User: The target is a GNAT family acetyltransferase from Bacillota, possibly just one domain.

Target sequence: MAAETFGNWLEIEYLYVSEDLRGQGIGSEILCKAEQEARERKCKYSFVNTFQFQAPDFYKKHGYKEVFALKEYPYTGERYYYTKDL

Starting antibody Fv, with heavy (HC) and light (LC) chains each numbered sequentially: VH: QVQLQESGPGLVKPSETLSLTCAVSGHSIISDYFWGWIRQPPGRGLEWIGSIHYSGYTDTNPSLKSRATISVDTSKNQFSLKLNSVTAADTAVYYCARIYGDIMIHDYWGQGTLVTVSS VL: DIQLTQSPSFLSASVGDRVTIICRASQGILFLLAWYQQKPGKAPKLLIYAADYLHSGVPSRFSGSGSGTEFTLTISSLQPEDFATYYCQQVSRLPLTFGQGTKVEIK

Predicted starting complex, target first:
Amino acid sequence: MAAETFGNWLEIEYLYVSEDLRGQGIGSEILCKAEQEARERKCKYSFVNTFQFQAPDFYKKHGYKEVFALKEYPYTGERYYYTKDL
Amino acid sequence: QVQLQESGPGLVKPSETLSLTCAVSGHSIISDYFWGWIRQPPGRGLEWIGSIHYSGYTDTNPSLKSRATISVDTSKNQFSLKLNSVTAADTAVYYCARIYGDIMIHDYWGQGTLVTVSS
Amino acid sequence: DIQLTQSPSFLSASVGDRVTIICRASQGILFLLAWYQQKPGKAPKLLIYAADYLHSGVPSRFSGSGSGTEFTLTISSLQPEDFATYYCQQVSRLPLTFGQGTKVEIK
Repeated sequence: MAAETFGNWLEIEYLYVSEDLRGQGIGSEILCKAEQEARERKCKYSFVNTFQFQAPDFYKKHGYKEVFALKEYPYTGERYYYTKDL
Repeated sequence: QVQLQESGPGLVKPSETLSLTCAVSGHSIISDYFWGWIRQPPGRGLEWIGSIHYSGYTDTNPSLKSRATISVDTSKNQFSLKLNSVTAADTAVYYCARIYGDIMIHDYWGQGTLVTVSS
Repeated sequence: DIQLTQSPSFLSASVGDRVTIICRASQGILFLLAWYQQKPGKAPKLLIYAADYLHSGVPSRFSGSGSGTEFTLTISSLQPEDFATYYCQQVSRLPLTFGQGTKVEIK
């Protein structure tokens, strides 16, 4: 996960759940850890951008909502942007 | 088992282009991982060069962005680094690595290849 | 760019010693720090990720702690195979950056 806090926002750039770790819940633990630290820093919102390969349903399961998507990015992929109220 | 192997010329002349390829075996480059390049000048620390996803998405260290190009060849299960206009400061051991995206860690590394920039 | 500064740069220790290495970040990086071990002529090997998670296959004498700007790698009882150089890496912000390294030598 690449992430930082900026004012009221937690910004997550690179979090995905790999096939090797999907059954262990490590992605959920890391996301929850980041959200908790952001709440302790008084952040109000979380923002994540992901590629199509980075399990978009994982973020939806954790209460994120899709706000934007890019098709054919940069060539054959897709990039998704999600937010969540903390 | 995932294995990464760097290849390319060990000696490059100043002002020329350093060109390296990483062959990935035991795992498809068409996957959820990022693929990275890291270098280490002899006796010194590590510098992250950049990474690529098989879709063509790249990130490159701003210190090298004007000279460095990272590319992928999915048909050969390989990714590559080109570094233009090299100087003696580019002499280093170059590593390729798999980047595990949940925490952006480099969990499998190639053995490294020394590239010397000298006349 | 986020600068990581390790303390100490060099450490002399005996087998069985408790060793502590500190990594300080120039700005807050939450828990987004990894530790690597590198032996001469070898690629770095991942030890710790997310500040305090032990990577698979790494002996339990290694542990990590910290959040924000200060992080610690601890070896509870140094073994002969632990004489190496240790690097911290931040993964909070691009470009990814490494500390300058801490070389652990035999006393």

Reply: Every structure and binding effect described here is a computational prediction, not a measurement.

User: The first trial is LC Y53I + LC S92Y. LC Tyr53 rests on the target's Ile30, and LC Ser92 hydrogen-bonds to the backbone of the target's Ala3. Does the pair strengthen binding?

Reply: No, predicted binding gets weaker, and the starting design remains the current lead. The variant has no reliable placement on the target, so its contacts are unknown and either substitution could be responsible.

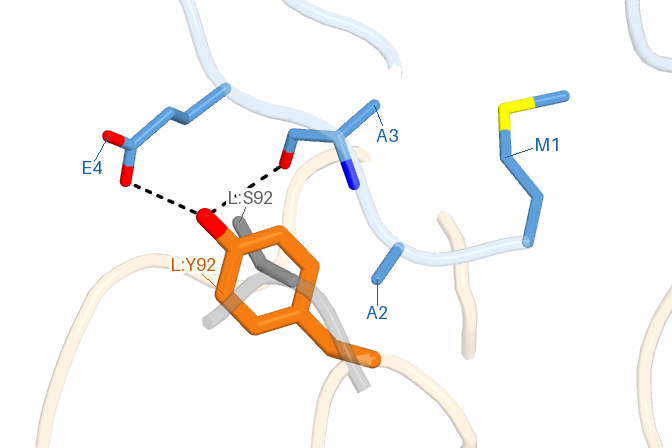
LC S92Y near target Met1 to Glu4, with the old side chain gray, the new one orange and target residues blue. Here and below, any dashes link polar atoms that lie close in one sampled model; only those that persist from model to model count as bonds in the text.

User: HC Asp32, in CDR-H1, contacts and hydrogen-bonds to target Tyr16 but sits near the like-charged Glu19. How does HC D32G alter recognition?

Reply: Predicted recognition is essentially unchanged. Glycine only grazes Tyr16, so relief from charge repulsion may offset the lost contact.

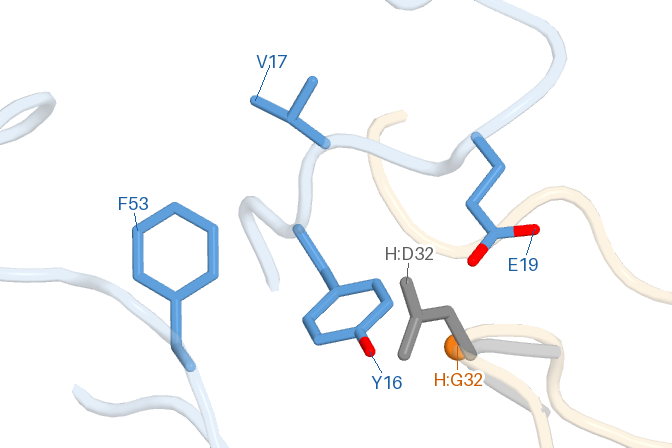
HC D32G with target Tyr16, Val17, Glu19 and Phe53.

User: HC Tyr33 hydrogen-bonds to target Asp20, HC Ile103 touches Ile30, and LC Leu32 touches Ala3. Where does HC Y33D + HC I103Y + LC L32H land relative to the current lead?

Reply: Below it in the predictions, with no trustworthy binding arrangement. An aspartate facing Asp20 could be repelled, but the three substitutions cannot be separated.

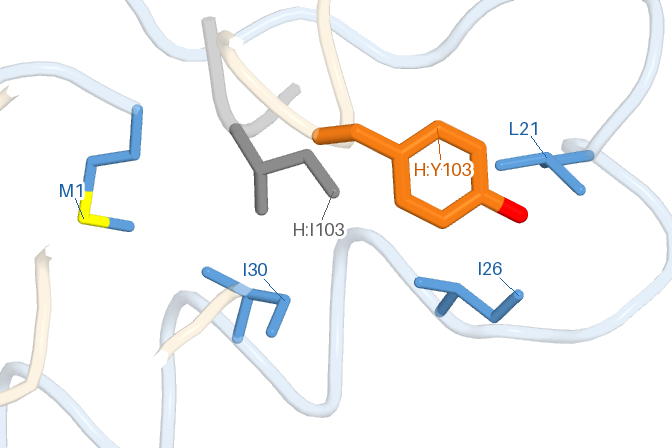
HC I103Y, laid onto the earlier pose, with target Met1, Leu21, Ile26 and Ile30.

User: Does HC Y33W, replacing that same hydrogen-bonding tyrosine, strengthen binding?

Reply: No, predicted binding stays about the same. Tryptophan lies against the target's loop residues Ser18 and Asp20, perhaps making up for the hydrogen bond. Elsewhere, HC Met104 loses target Met1 and LC Tyr53 loses Ile30.

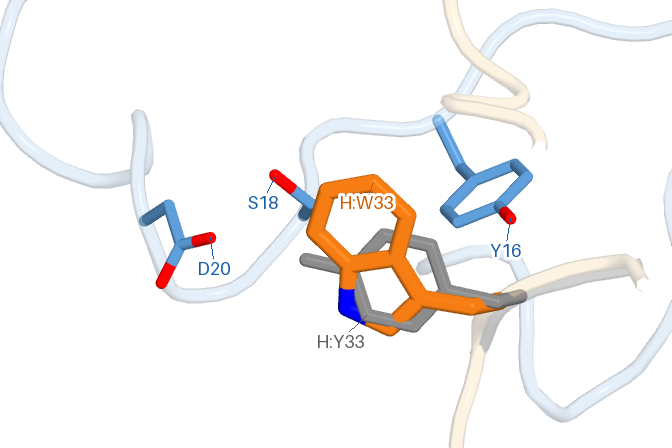
HC Y33W with target Tyr16, Ser18 and Asp20.

User: How does HC Y33M, which also gives up the bond to Asp20, alter recognition?

Reply: It is about the same in the model, although methionine merely brushes target Ser18. Neither the ring nor its hydrogen bond appears essential.

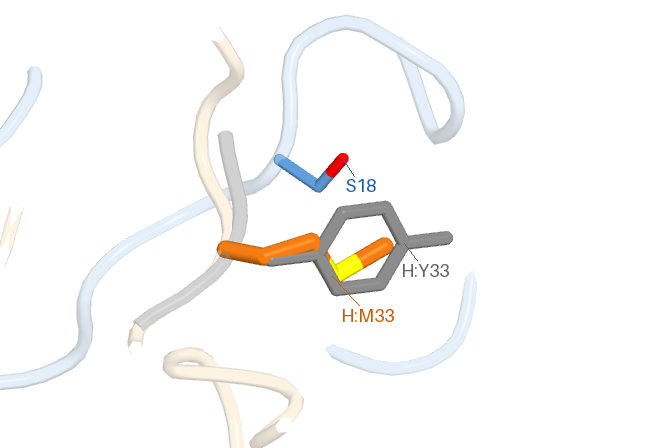
HC Y33M, with the old binder laid onto the new pose, beside target Ser18.

User: Next is HC I99T + HC D102E + LC Y53W. In CDR-H3, Ile99 grazes target Tyr16, while Asp102 lies along Leu15 to Val17 and bonds to the backbones of Met1, Tyr16 and Val17. LC Tyr53 touches Ile30. Where does this land?

Reply: Above the current lead by prediction, so all three substitutions carry forward. HC Thr99 makes no lasting contact. The longer HC Glu102 keeps the Met1 bond and Tyr16 contact, reaches Ile26 and Gly27, and hydrogen-bonds to Ser18. LC Trp53 covers Glu29, Ile30 and Lys33.

Broader coverage of this target helix may explain the gain, though no substitution is isolated. Neighbours shift too: HC Tyr100 moves from Ser18 and Leu21 to Ile26, and HC Gly101 loses its bond to Met1.

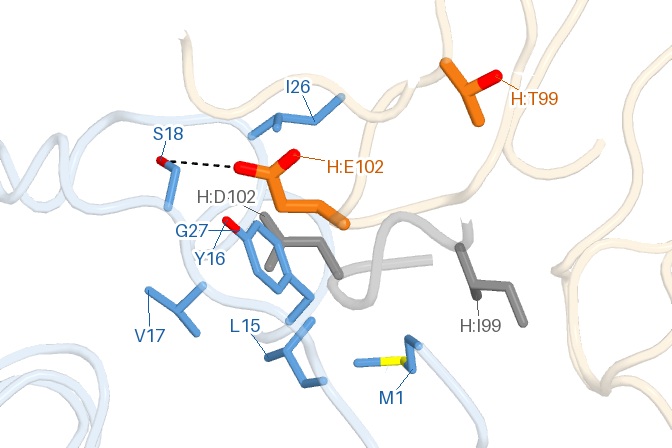
HC D102E + HC I99T with target Met1, Leu15 to Ser18, Ile26 and Gly27.

User: LC Leu30, in CDR-L1, now touches target Ala3. Does LC L30F strengthen binding?

Reply: Yes, it strengthens predicted binding and joins the current lead. The ring contacts Ala3, Thr5 and Leu10 on the target's strands and Ala34, Glu37 and Arg41 on its helix. A large, flat, hydrophobic side chain probably fills the space between them better than leucine.

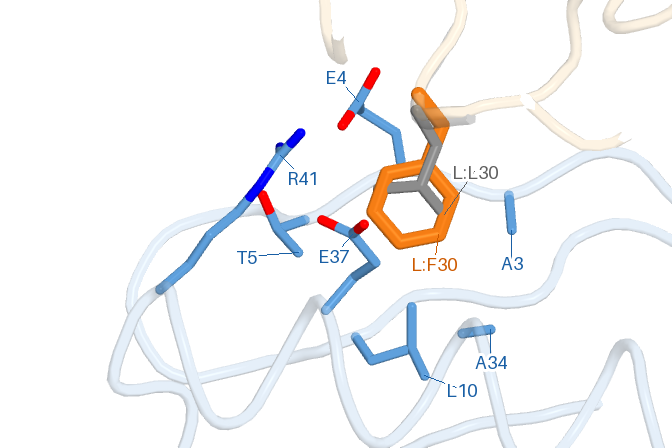
LC L30F with target Ala3, Glu4, Thr5, Leu10, Ala34, Glu37 and Arg41.

User: HC Asp32 now hydrogen-bonds to target Ser18 and the Glu19 backbone, close to the acidic Asp20. LC Phe30 spans strands and helix. How does HC D32N + LC F30L alter recognition?

Reply: Predicted recognition worsens. HC Asn32 bonds to Tyr16 and touches Ser18, while LC Leu30 reaches only Ala3, Glu4 and Arg41. Given the previous trial, losing the ring is the likelier cause, and removing the charge does not compensate.

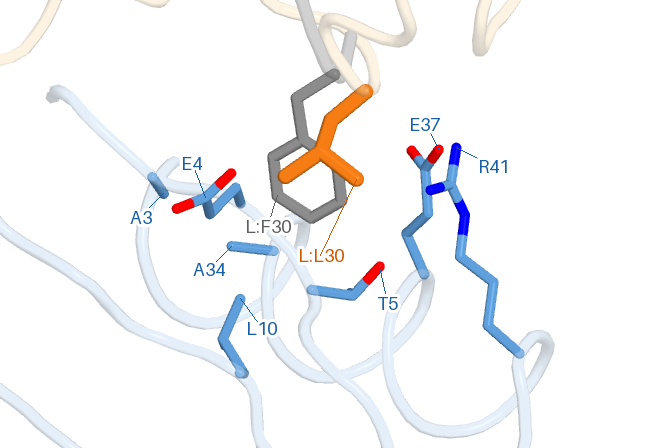
LC F30L with target Ala3, Glu4, Thr5, Leu10, Ala34, Glu37 and Arg41.

User: HC Phe34 rests on target Tyr16, LC Gly28 has no stable contact, and LC Leu32 touches Met1. Where does HC F34L + LC G28S + LC L32E land?

Reply: Far below the current lead in the predictions. HC Leu34 loses Tyr16, LC Ser28 skims Glu4, and LC Glu32 stays on Met1 while bonding to the Ala3 backbone. HC Asp32 also loses its Ser18 bond, and HC Glu102 leaves Ile26. Removing an aromatic contact or putting a charge beside the hydrophobic Met1 could each be costly.

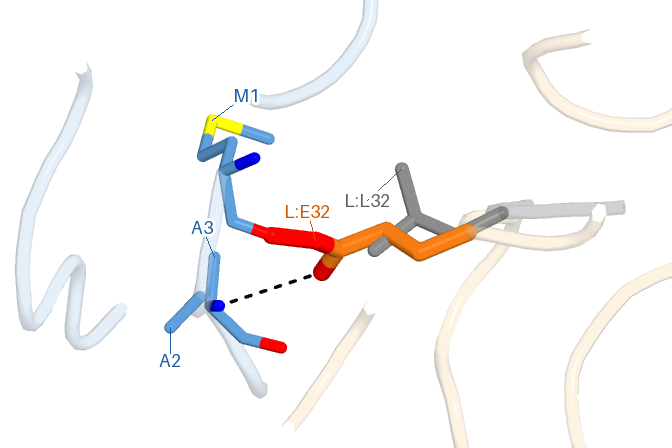
LC L32E with target Met1, Ala2 and Ala3.

User: LC Gly28 makes no lasting contact, and LC Ser92, in CDR-L3, now only brushes target Met1 and Ala2. Does LC G28S + LC S92Q strengthen binding?

Reply: Yes, predicted binding strengthens, and both substitutions enter the current lead. LC Ser28 hydrogen-bonds to Glu4, while LC Gln92 lies against Ala2 and bonds to the Ala3 backbone. These polar side chains seem to suit the target's N-terminal strand, though their separate shares are unknown.

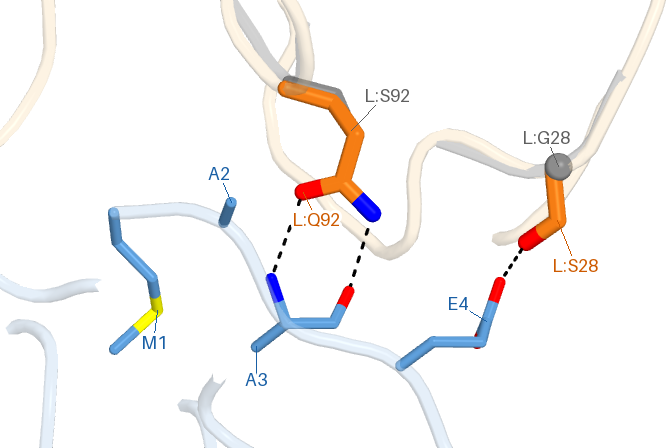
LC S92Q + LC G28S with target Met1 to Glu4.

User: LC Gln92 holds that strand, and LC Arg93 forms a salt bridge with target Glu13. How does LC Q92L + LC R93Y alter recognition?

Reply: Recognition worsens in the model. LC Leu92 keeps Ala2, but its side chain cannot hydrogen-bond, and LC Tyr93 only grazes Glu4. Losing the Ala3 bond, the salt bridge or both probably accounts for it.

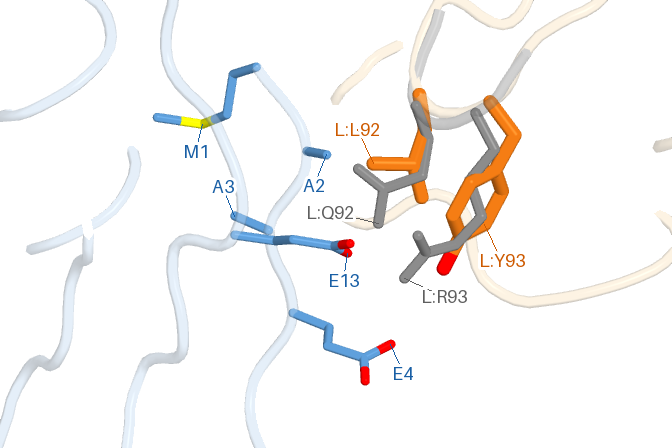
LC Q92L + LC R93Y with target Met1 to Glu4 and Glu13.

User: HC Tyr57, in CDR-H2, has no stable contact in the current lead, and HC Tyr100 leans on target Ile26. Where does HC Y57T + HC Y100F land?

Reply: On par by prediction, so the current lead stays. HC Thr57 is also out of contact, and HC Phe100 keeps Ile26, suggesting the hydroxyl is dispensable.

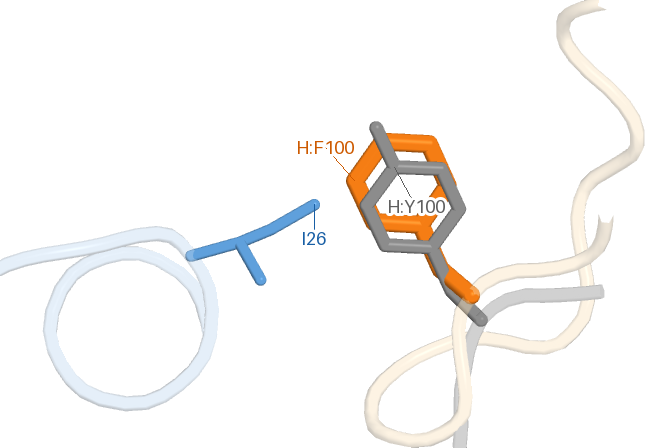
HC Y100F with target Ile26.

User: HC His106, in CDR-H3, has no steady target contact either. Does HC Y57T + HC Y100F + HC H106F strengthen binding?

Reply: No, predicted binding gets much weaker. Since the first two substitutions were neutral together, HC H106F is implicated. HC Phe106 makes no lasting contact and HC Phe100 still meets Ile26, so direct contacts do not explain the drop. The effect may run through loop shape: HC Glu102 gains a bond to the Gly27 backbone, and LC Arg93 loses its salt bridge to Glu13.

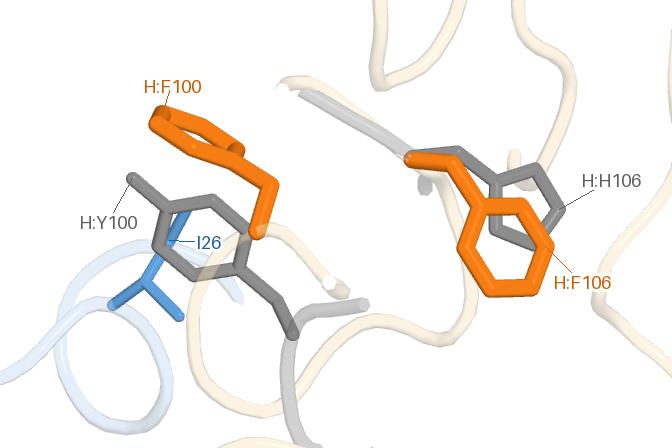
HC Y100F + HC H106F, with the old binder laid onto the new pose, beside target Ile26.

User: LC Val91 just skims target Met1. How does changing it with the same pair, HC Y57T + HC Y100F + LC V91T, alter recognition?

Reply: Predicted recognition is about unchanged. The similarly shaped LC Thr91 skims Met1 too, and the HC pair behaves as before. LC Phe31 loses Ile30 at no evident cost.

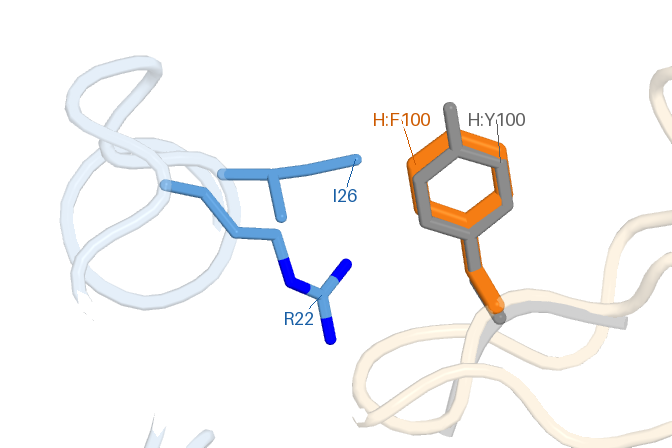
HC Y100F with target Arg22 and Ile26.

User: HC Glu102 bonds to target Met1 and Ser18, LC Phe30 spans strands and helix, and LC Gln92 holds Ala2 and Ala3. Where does HC E102V + LC F30D + LC Q92W land?

Reply: Far below the current lead, with no dependable predicted pose. Valine cannot supply a side-chain hydrogen bond, aspartate would put a negative charge near Glu37, and tryptophan might crowd the strand. Any of these could contribute.

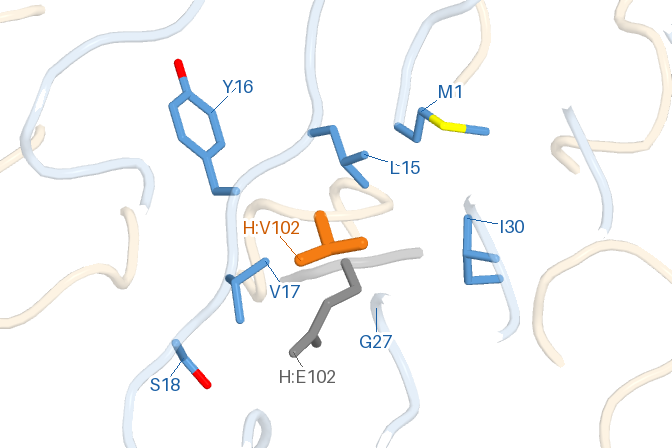
HC E102V with target Met1, Leu15 to Ser18, Gly27 and Ile30.

User: Back at HC Tyr100, which rests on target Ile26, does HC Y100R strengthen binding?

Reply: No, predicted binding stays about the same. Arginine also lies against Ile26, although HC Glu102 loses Tyr16. Its long carbon chain can probably stand in for a ring here.

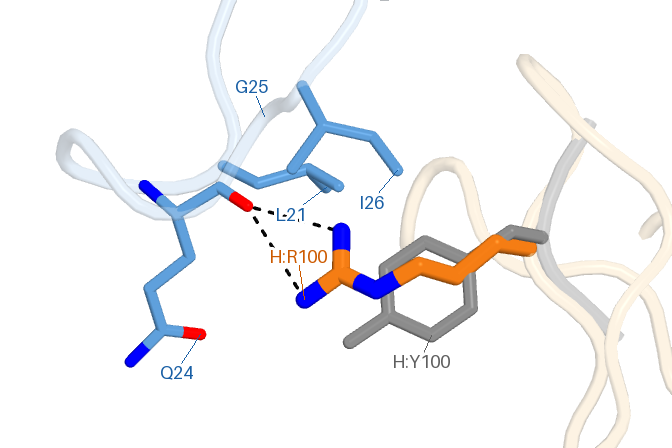
HC Y100R with target Leu21, Gln24, Gly25 and Ile26.

User: In CDR-L1, Ser28 bonds to target Glu4, Phe31 covers Ile30, Lys33 and Ala34, and Leu32 touches Met1. How does LC S28G + LC F31Y + LC L32I alter recognition?

Reply: Predicted recognition worsens sharply, and the binder's placement becomes uncertain. Glycine removes a hydrogen-bonding group, while an added hydroxyl or different branching may fit poorly in snug spots. The individual effects are unresolved.

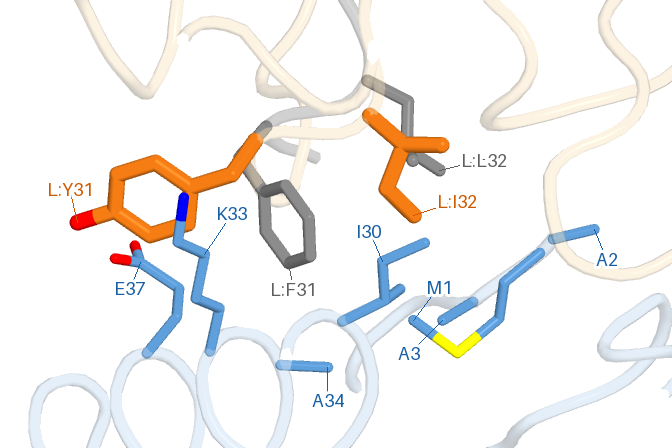
LC F31Y + LC L32I with target Met1 to Ala3, Ile30, Lys33, Ala34 and Glu37.

User: HC Glu102 links target Met1, Tyr16, Ser18, Ile26 and Gly27, and LC Phe30 bridges strands and helix. Where does HC E102D + LC F30L land?

Reply: Far below the current lead in the predictions. LC Leu30 retains only Ala3. HC Asp102 loses Tyr16 but keeps its other partners and bonds to the Ser18 and Gly27 backbones. The missing ring probably matters, and the shorter acid may add to the loss, though its contacts do not clearly show why.

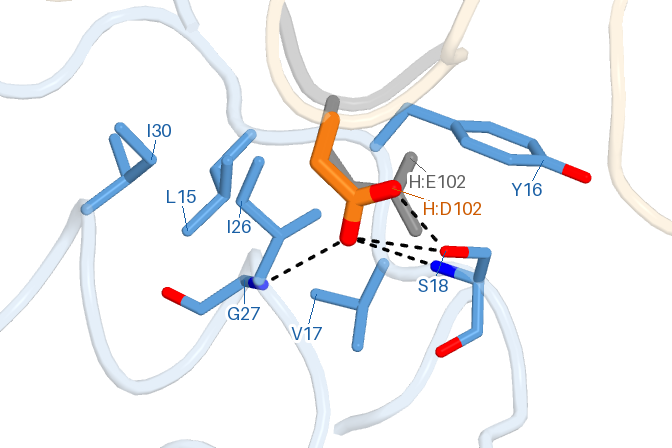
HC E102D with target Leu15 to Ser18, Ile26, Gly27 and Ile30.

User: Which design is best overall?

Reply: The current lead, carrying HC I99T + HC D102E + LC G28S + LC L30F + LC Y53W + LC S92Q. It is predicted to bind far better than the start, with a confidently modelled interface.

Final sequence: VH: QVQLQESGPGLVKPSETLSLTCAVSGHSIISDYFWGWIRQPPGRGLEWIGSIHYSGYTDTNPSLKSRATISVDTSKNQFSLKLNSVTAADTAVYYCARTYGEIMIHDYWGQGTLVTVSS VL: DIQLTQSPSFLSASVGDRVTIICRASQSIFFLLAWYQQKPGKAPKLLIYAADWLHSGVPSRFSGSGSGTEFTLTISSLQPEDFATYYCQQVQRLPLTFGQGTKVEIK

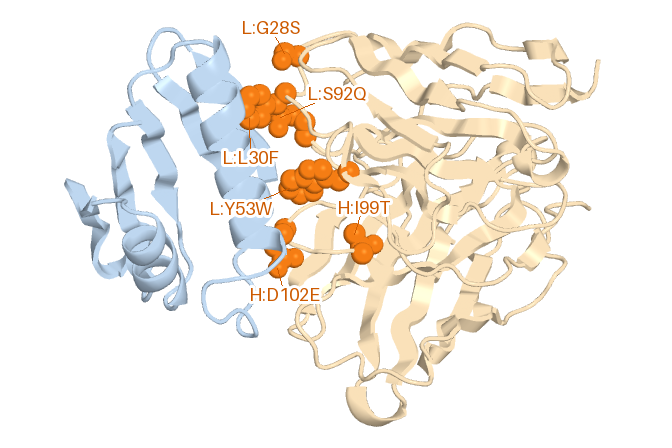
The final complex, with the target pale blue, the binder pale orange and side chains that differ from the start as orange spheres.

User: What does this target want from a binder?

Reply: The predictions favor broad hydrophobic coverage of its helix. The clearest case is phenylalanine at LC 30, bridging to the strands. LC Phe31 and LC Trp53 cover the area around target Ile30 and Lys33, supported by HC Ile103 and a salt bridge from LC Asp52 to Lys33.

Polar partners are favored around that patch: HC Glu102 for target Ser18 and the Met1 backbone, LC Ser28 for Glu4, LC Gln92 for the Ala3 backbone, and LC Arg93 for Glu13. Most of this evidence comes from combined substitutions. HC 100 accepts rings or arginine against Ile26, and HC 32 and 33 appear tolerant in the starting design.

The predictions argue against shrinking LC Phe30, stripping the polar groups from LC 92 and 93 together, or putting phenylalanine at HC 106, despite its lack of contact. Less certainly, they favor keeping HC Phe34 against target Tyr16 and LC Leu32 against Met1, since every variant that replaced either fared worse.